# Designing a nanobody against Lysinibacillus acyl carrier protein

The target is acyl carrier protein from Lysinibacillus: MDNNIYEKILNILQEIRPDINFTSSEGLISNEILDSFDVITIISLIMEEFLIKIDVDDITPEYFDSVTNIVTLVQKNINHG

The starting nanobody, numbered sequentially rather than by an antibody scheme: QVQLQESGGGLVQPGGSLRLSCAASGSIFSNDVVGWYRQAPGKQREPVAISLLEVITAYAEPVKGRFTISRDNAQNKVYLQMNSLKPEDTAVYYCWLLNARTGRESWGQGTQVTVSS

Predicted complex (target, then binder):
Amino acid sequence: MDNNIYEKILNILQEIRPDINFTSSEGLISNEILDSFDVITIISLIMEEFLIKIDVDDITPEYFDSVTNIVTLVQKNINHG
Amino acid sequence: QVQLQESGGGLVQPGGSLRLSCAASGSIFSNDVVGWYRQAPGKQREPVAISLLEVITAYAEPVKGRFTISRDNAQNKVYLQMNSLKPEDTAVYYCWLLNARTGRESWGQGTQVTVSS
């Protein structure tokens, strides 16, 4: 895992939801920690931070259920983009 | 900072419809999040509907199926179509934009919507 990507994503998440400790949280979607408004905001900030486009088809609960999965989604789009 | 101006609020009977418009003073970019929040007397301001790109939207549960957000980036406009209005929809409605590049929010002045018989 690229620590630079992880750190940037963590900073984005903490800006959106400073009430959540993302380093110790699991099931961000499956445990209803993040809602749909959060996810849309995260996508917007990620696309600009990494200068990538995210396919609508990749916007799935599985990709947003953990910080690790969000990093995987970003890495996928950097490599394809 | 983009300036936002709402219009289209007013008094309407229950079951009626209103269309809110929001004019932005500058460009709305595809990665920007735009939307509508509302604040009823004595309550916290809450999200109603937001949009990213043309097809990604989210709605608060009480308005799903009744409200539709749309955006016209070419005209720097955001809309909220409100159908089947209920007294509990009475609030000041605020246009909102999150600039994706800077992370900064812009808010309109608000437009009053009153649903009363």

All structures and binding effects described here are computed predictions, and none has been measured.

## CDR1 and CDR2 at the target surface

Binder Asn31, in CDR1, lies against the target's Met47 and Glu48, hydrogen-bonds to Glu48 and makes a backbone hydrogen bond with Ser44. What does N31D do?

By the score, the variant is inferior to the starting design, which remains the incumbent, the best design so far. It cannot be placed reliably on the target. Aspartate has nearly the shape of asparagine, but its side chain cannot donate a hydrogen bond, and its negative charge probably repels Glu48.

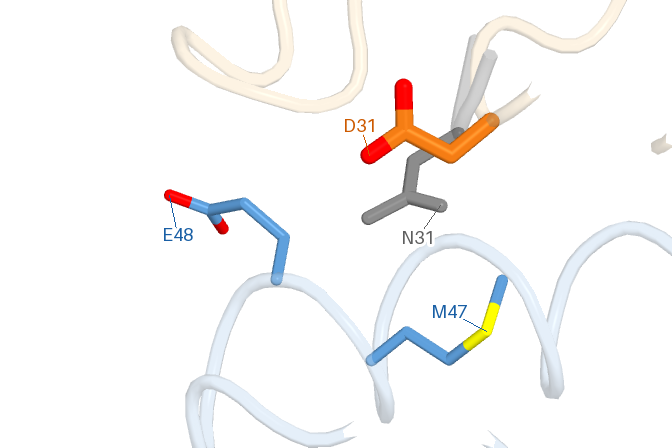
N31D beside the target's Met47 and Glu48, with the old side chain in gray, the new one in orange and target residues in blue. Each close-up shows one of several predicted models, with close polar atoms joined by dashes; the text goes by what most predictions agree on, which may be fewer bonds.

In CDR2, binder Ile56 rests on a hydrophobic patch formed by the target's Ile40, Val56 and Ile59. How does I56M compare?

It is superior by the score and becomes the incumbent. Methionine keeps the contacts with target Val56 and Ile59, though in this model it leaves Ile40. Since it gains no partners, the benefit may lie in fit: a flexible, unbranched side chain can settle onto the patch in ways that isoleucine cannot.

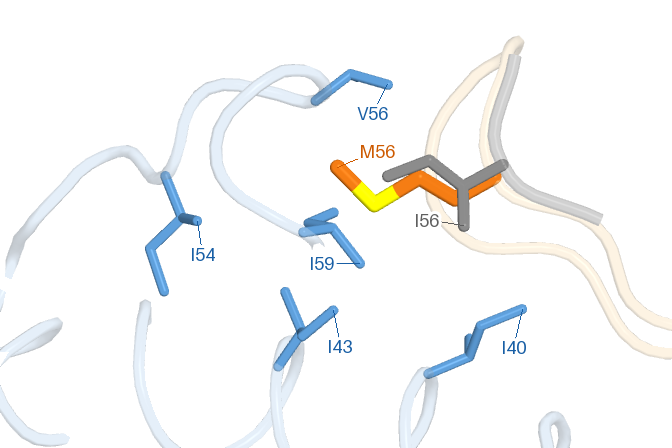
I56M with the target's Ile40, Ile43, Ile54, Val56 and Ile59.

The binder's new Met56 touches target Val56 and Ile59. What happens with M56L?

The two designs are about level by the score, so Met56 stays. Leucine reaches the same two residues, which suggests that the sulfur is not essential. Both side chains are hydrophobic, and neither branches at the beta carbon, next to the backbone.

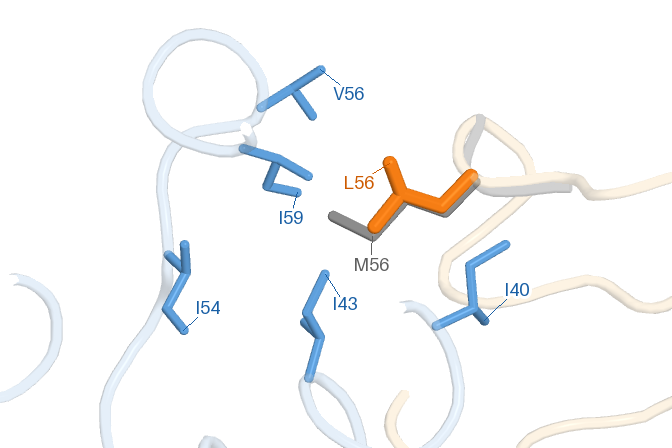
M56L with the target's Ile40, Ile43, Ile54, Val56 and Ile59.

Binder Leu52, also in CDR2, nestles among the target's Ile40, Ile43, Ser44 and Met47. What is the effect of L52Y?

The score rates it far inferior, and the incumbent keeps Leu52. No dependable bound arrangement emerges. Leucine is already closely surrounded, so a larger, rigid ring probably lacks room, and its hydroxyl would enter a mostly nonpolar site.

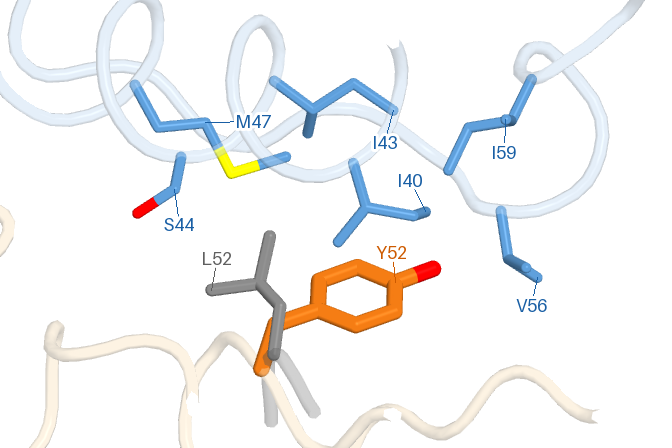
L52Y with the target's Ile40, Ile43, Ser44, Met47, Val56 and Ile59.

## The flanks of CDR1 and CDR3

Binder Phe29, in CDR1, has no lasting contact with the target. How does a design with F29G fare?

This trial yields a design superior by the score, and Gly29 joins Met56 in the incumbent. Glycine makes no lasting contact either, so the contacts do not explain the gain. Its backbone freedom might help CDR1 position nearby residues such as Asn31.

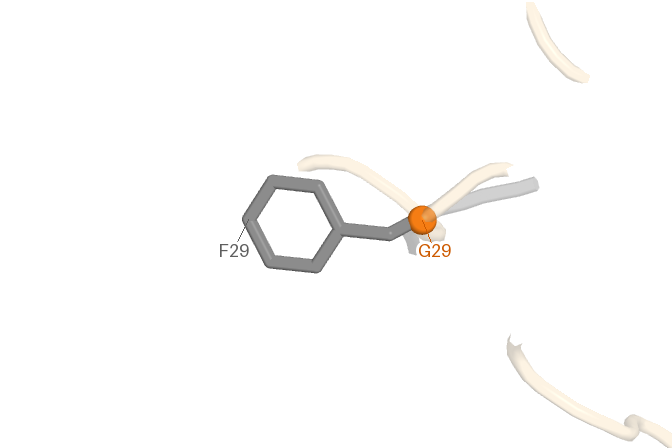
F29G, with no target residue close enough to be drawn.

In the incumbent's CDR3, Arg101 leans on the target's Glu48. What follows from R101N?

The result is inferior by the score, and Arg101 is retained. Asparagine still lies against Glu48, so contact alone seems insufficient. The likely loss is arginine's positive charge, which can complement an acidic surface even without a defined salt bridge.

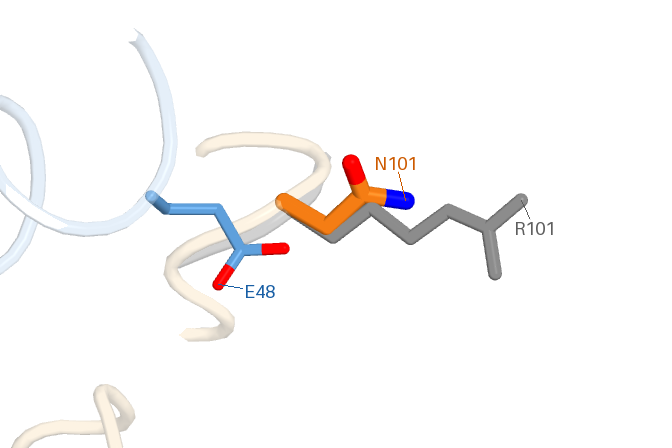
R101N beside the target's Glu48.

## CDR2 and the hydrophobic patch

With Gly29 in place, binder Met56 is modelled against target Ile40 as well as Val56 and Ile59. What does the reversion M56I do in this setting?

It proves inferior by the score, and methionine stays. Isoleucine touches the same three residues, and binder Leu98 even picks up a contact with target Thr41. The ranking agrees with the earlier comparison of these two side chains, and suggests that a beta-branched shape fits less comfortably despite having the same neighbors.

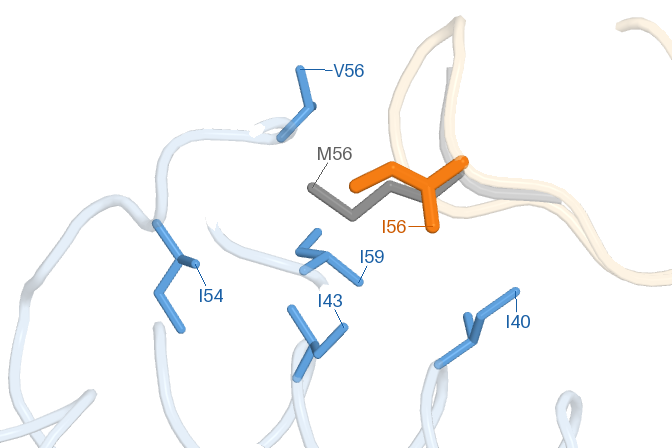
M56I with the target's Ile40, Ile43, Ile54, Val56 and Ile59.

Starting again from binder Met56 on target Ile40, Val56 and Ile59, how does M56Q perform?

By the score it is far inferior, and the incumbent stands. Glutamine keeps only Ile40, and binder Leu52 loses its own contact with that residue. Glutamine resembles methionine in length and flexibility, so polarity is the probable cause: an amide gives up hydrogen bonds to water and finds no replacements among hydrocarbon side chains.

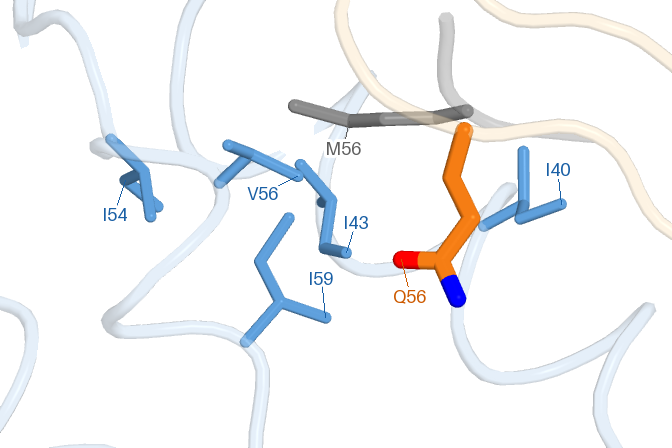
M56Q with the target's Ile40, Ile43, Ile54, Val56 and Ile59.

Binder Leu53, in CDR2, only grazes the target's Met47. What comes of L53N?

This substitution is far inferior by the score and is dropped. The prediction no longer settles on a trustworthy complex. Losing so light a contact hardly accounts for that. Asparagine itself may be the problem, perhaps because its amide competes for backbone hydrogen bonds and reshapes the loop that carries Leu52 and Met56.

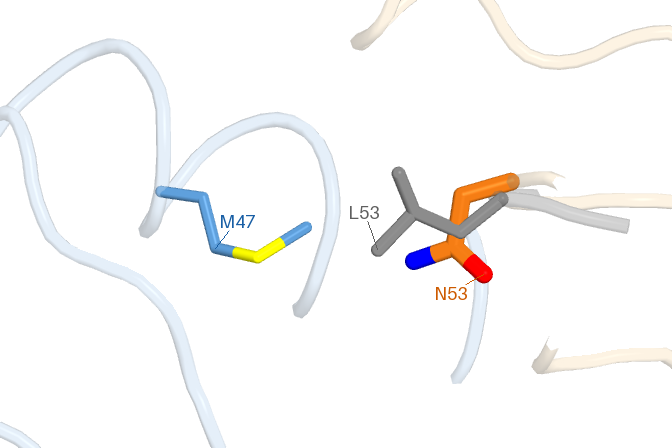
L53N beside the target's Met47.

## Along the helix from Ser44 to Glu49

In CDR1, binder Asp32 brushes the target's Ser44. How does D32S compare with the incumbent?

It is inferior by the score, so Asp32 remains. Serine brushes Ser44 in the same way, leaving the difference unexplained by contacts. Aspartate may help hold the binder's own loops in shape. Evidently, removing a negative charge is not always favored, even against an acidic target.

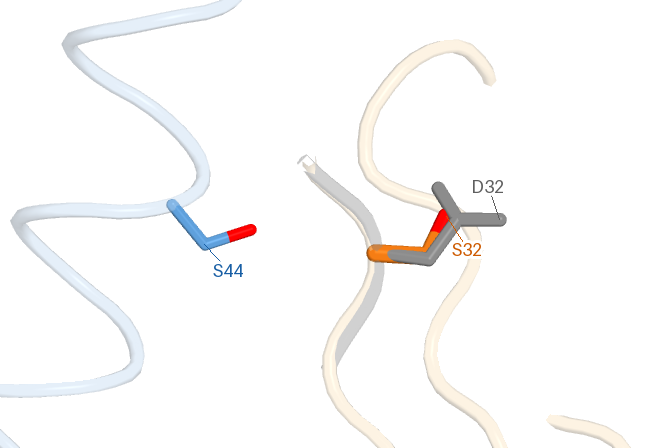
D32S beside the target's Ser44.

Binder Leu53 still makes its glancing contact with target Met47. What happens with L53A?

The score finds little to choose between the two, and the incumbent keeps leucine. Alanine has no persistent contact with the target, so the touch on Met47 appears dispensable. This supports the inference that L53N suffers from what asparagine introduces, since simply trimming the leucine is tolerated.

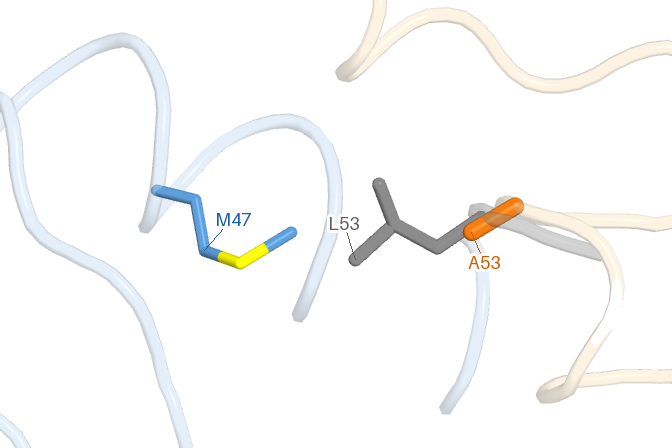
L53A beside the target's Met47.

Binder Gly103, in CDR3, holds no steady contact with the target. What is the effect of G103R?

The variant is superior by the score and takes over as the incumbent, adding Arg103 to Gly29 and Met56. Arginine forms salt bridges with the target's Glu15 and Glu49 and lies against Leu45. The gain probably comes from both parts of the side chain: the charged tip pairs with the carboxylates, while the long stem can cover nonpolar surface.

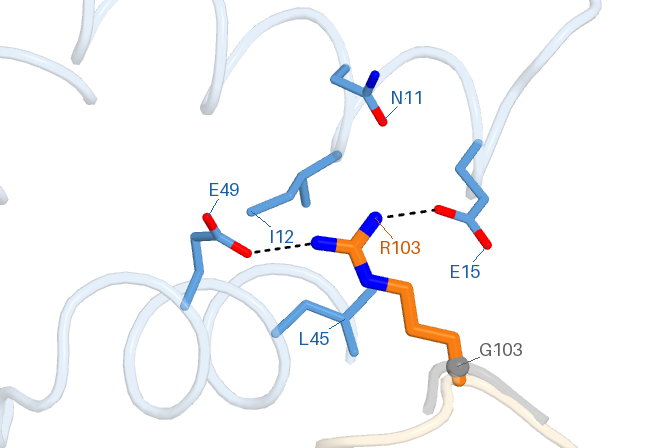
G103R with the target's Asn11, Ile12, Glu15, Leu45 and Glu49.

## Around Ile40

In the incumbent, Val33 of CDR1 lightly touches the target's Ile40 and Ser44. How does V33Q fare?

The score judges it inferior, and Val33 stays. Yet glutamine presses against target Ile40, Thr41 and Ser44 and hydrogen-bonds to Thr41, while binder Ala60 gains a contact with target Phe37. Added contacts do not guarantee a better design. Fitting in a longer, polar side chain may cost more in crowding and lost hydration than the hydrogen bond repays.

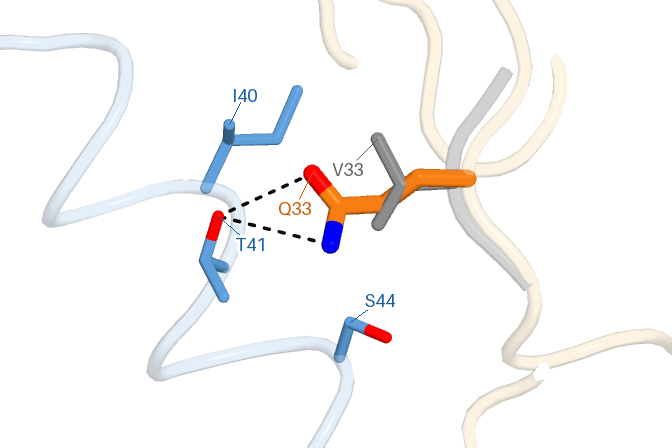
V33Q with the target's Ile40, Thr41 and Ser44.

Binder Thr57, in CDR2, just reaches the target's Ile40. What does T57S do?

The outcome is essentially unchanged by the score, and threonine is kept. Serine makes the same marginal contact, so threonine's extra methyl group appears to contribute little.

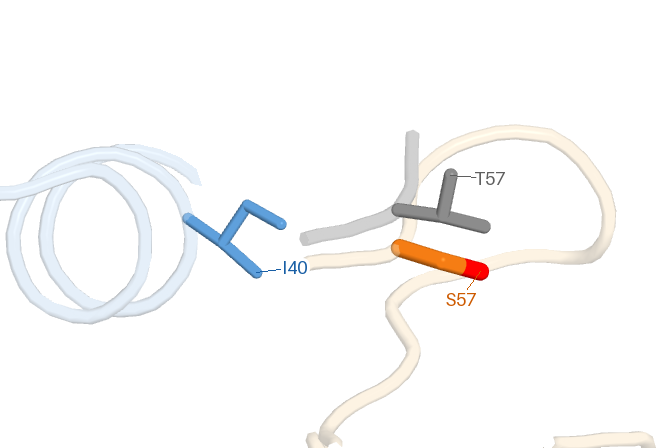
T57S beside the target's Ile40.

With binder Thr57 again skimming target Ile40, what is the result of T57L?

This too is roughly even by the score, leaving the incumbent in place. Leucine, though larger and hydrophobic, still only skims Ile40. Similar results for threonine, serine and leucine suggest that this side chain points mostly away from the target, unlike its neighbor at binder position 56.

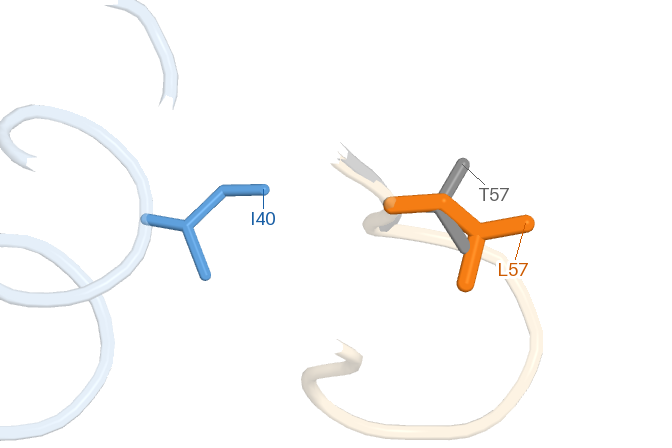
T57L beside the target's Ile40.

Binder Val33 sits in light contact with target Ile40 and Ser44. How does V33Y compare?

Tyrosine is far inferior by the score, and Val33 is retained. The variant has no reliable predicted position on the target. Together with the glutamine result, this suggests limited space against the target's helix: a flexible side chain squeezes in at a cost, whereas a bulky ring probably cannot.

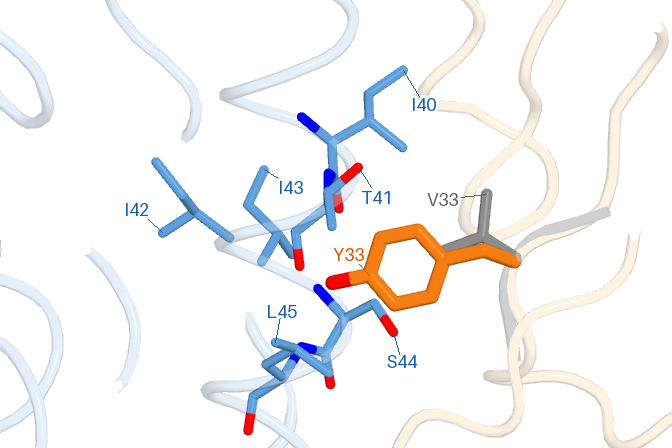
V33Y laid onto the earlier design's pose, with the target's Ile40, Thr41, Ile42, Ile43, Ser44 and Leu45.

## The whole interface

The best design overall carries F29G+I56M+G103R: QVQLQESGGGLVQPGGSLRLSCAASGSIGSNDVVGWYRQAPGKQREPVAISLLEVMTAYAEPVKGRFTISRDNAQNKVYLQMNSLKPEDTAVYYCWLLNARTRRESWGQGTQVTVSS

By the score it is far superior to the starting nanobody, and its interface is predicted with confidence.

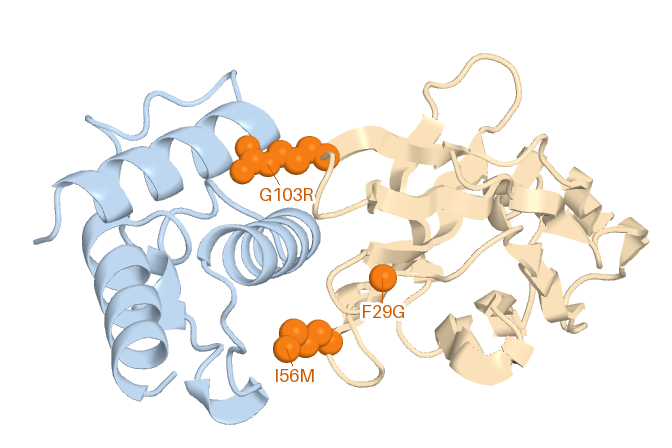
The final complex, with the target in pale blue, the binder in pale orange and the side chains that differ from the start as orange spheres.

The predictions favor a binder that covers the target's hydrophobic surface with closely fitting nonpolar side chains. Binder Leu52 sits among target Ile40, Ile43, Ser44 and Met47. Binder position 56 does best with methionine or leucine, and in the final model Met56 rests on target Ile59 while binder Val55 covers target Val56. The binder's Pro47, Ile50 and Ala58 gather on target Phe37, although no trial tests them.

Toward the target's glutamates, the predictions favor hydrogen-bond donors and positive charge. Binder Asn31 bonds to target Glu48, Ala100 and Arg101 lie against that same residue, and Arg103 bridges target Glu15 and Glu49. Elsewhere in the binder, they prefer the compact valine at 33 and, for reasons the contacts do not reveal, glycine at 29 and aspartate at 32. Position 57 accepts serine or leucine, and 53 accepts alanine, without clear gain.

The binder changes that the predictions disfavor are a negative charge at 31, loss of the positive charge at 101, tyrosine at 33 or 52, a polar amide at 33, 53 or 56, and beta-branched isoleucine at 56.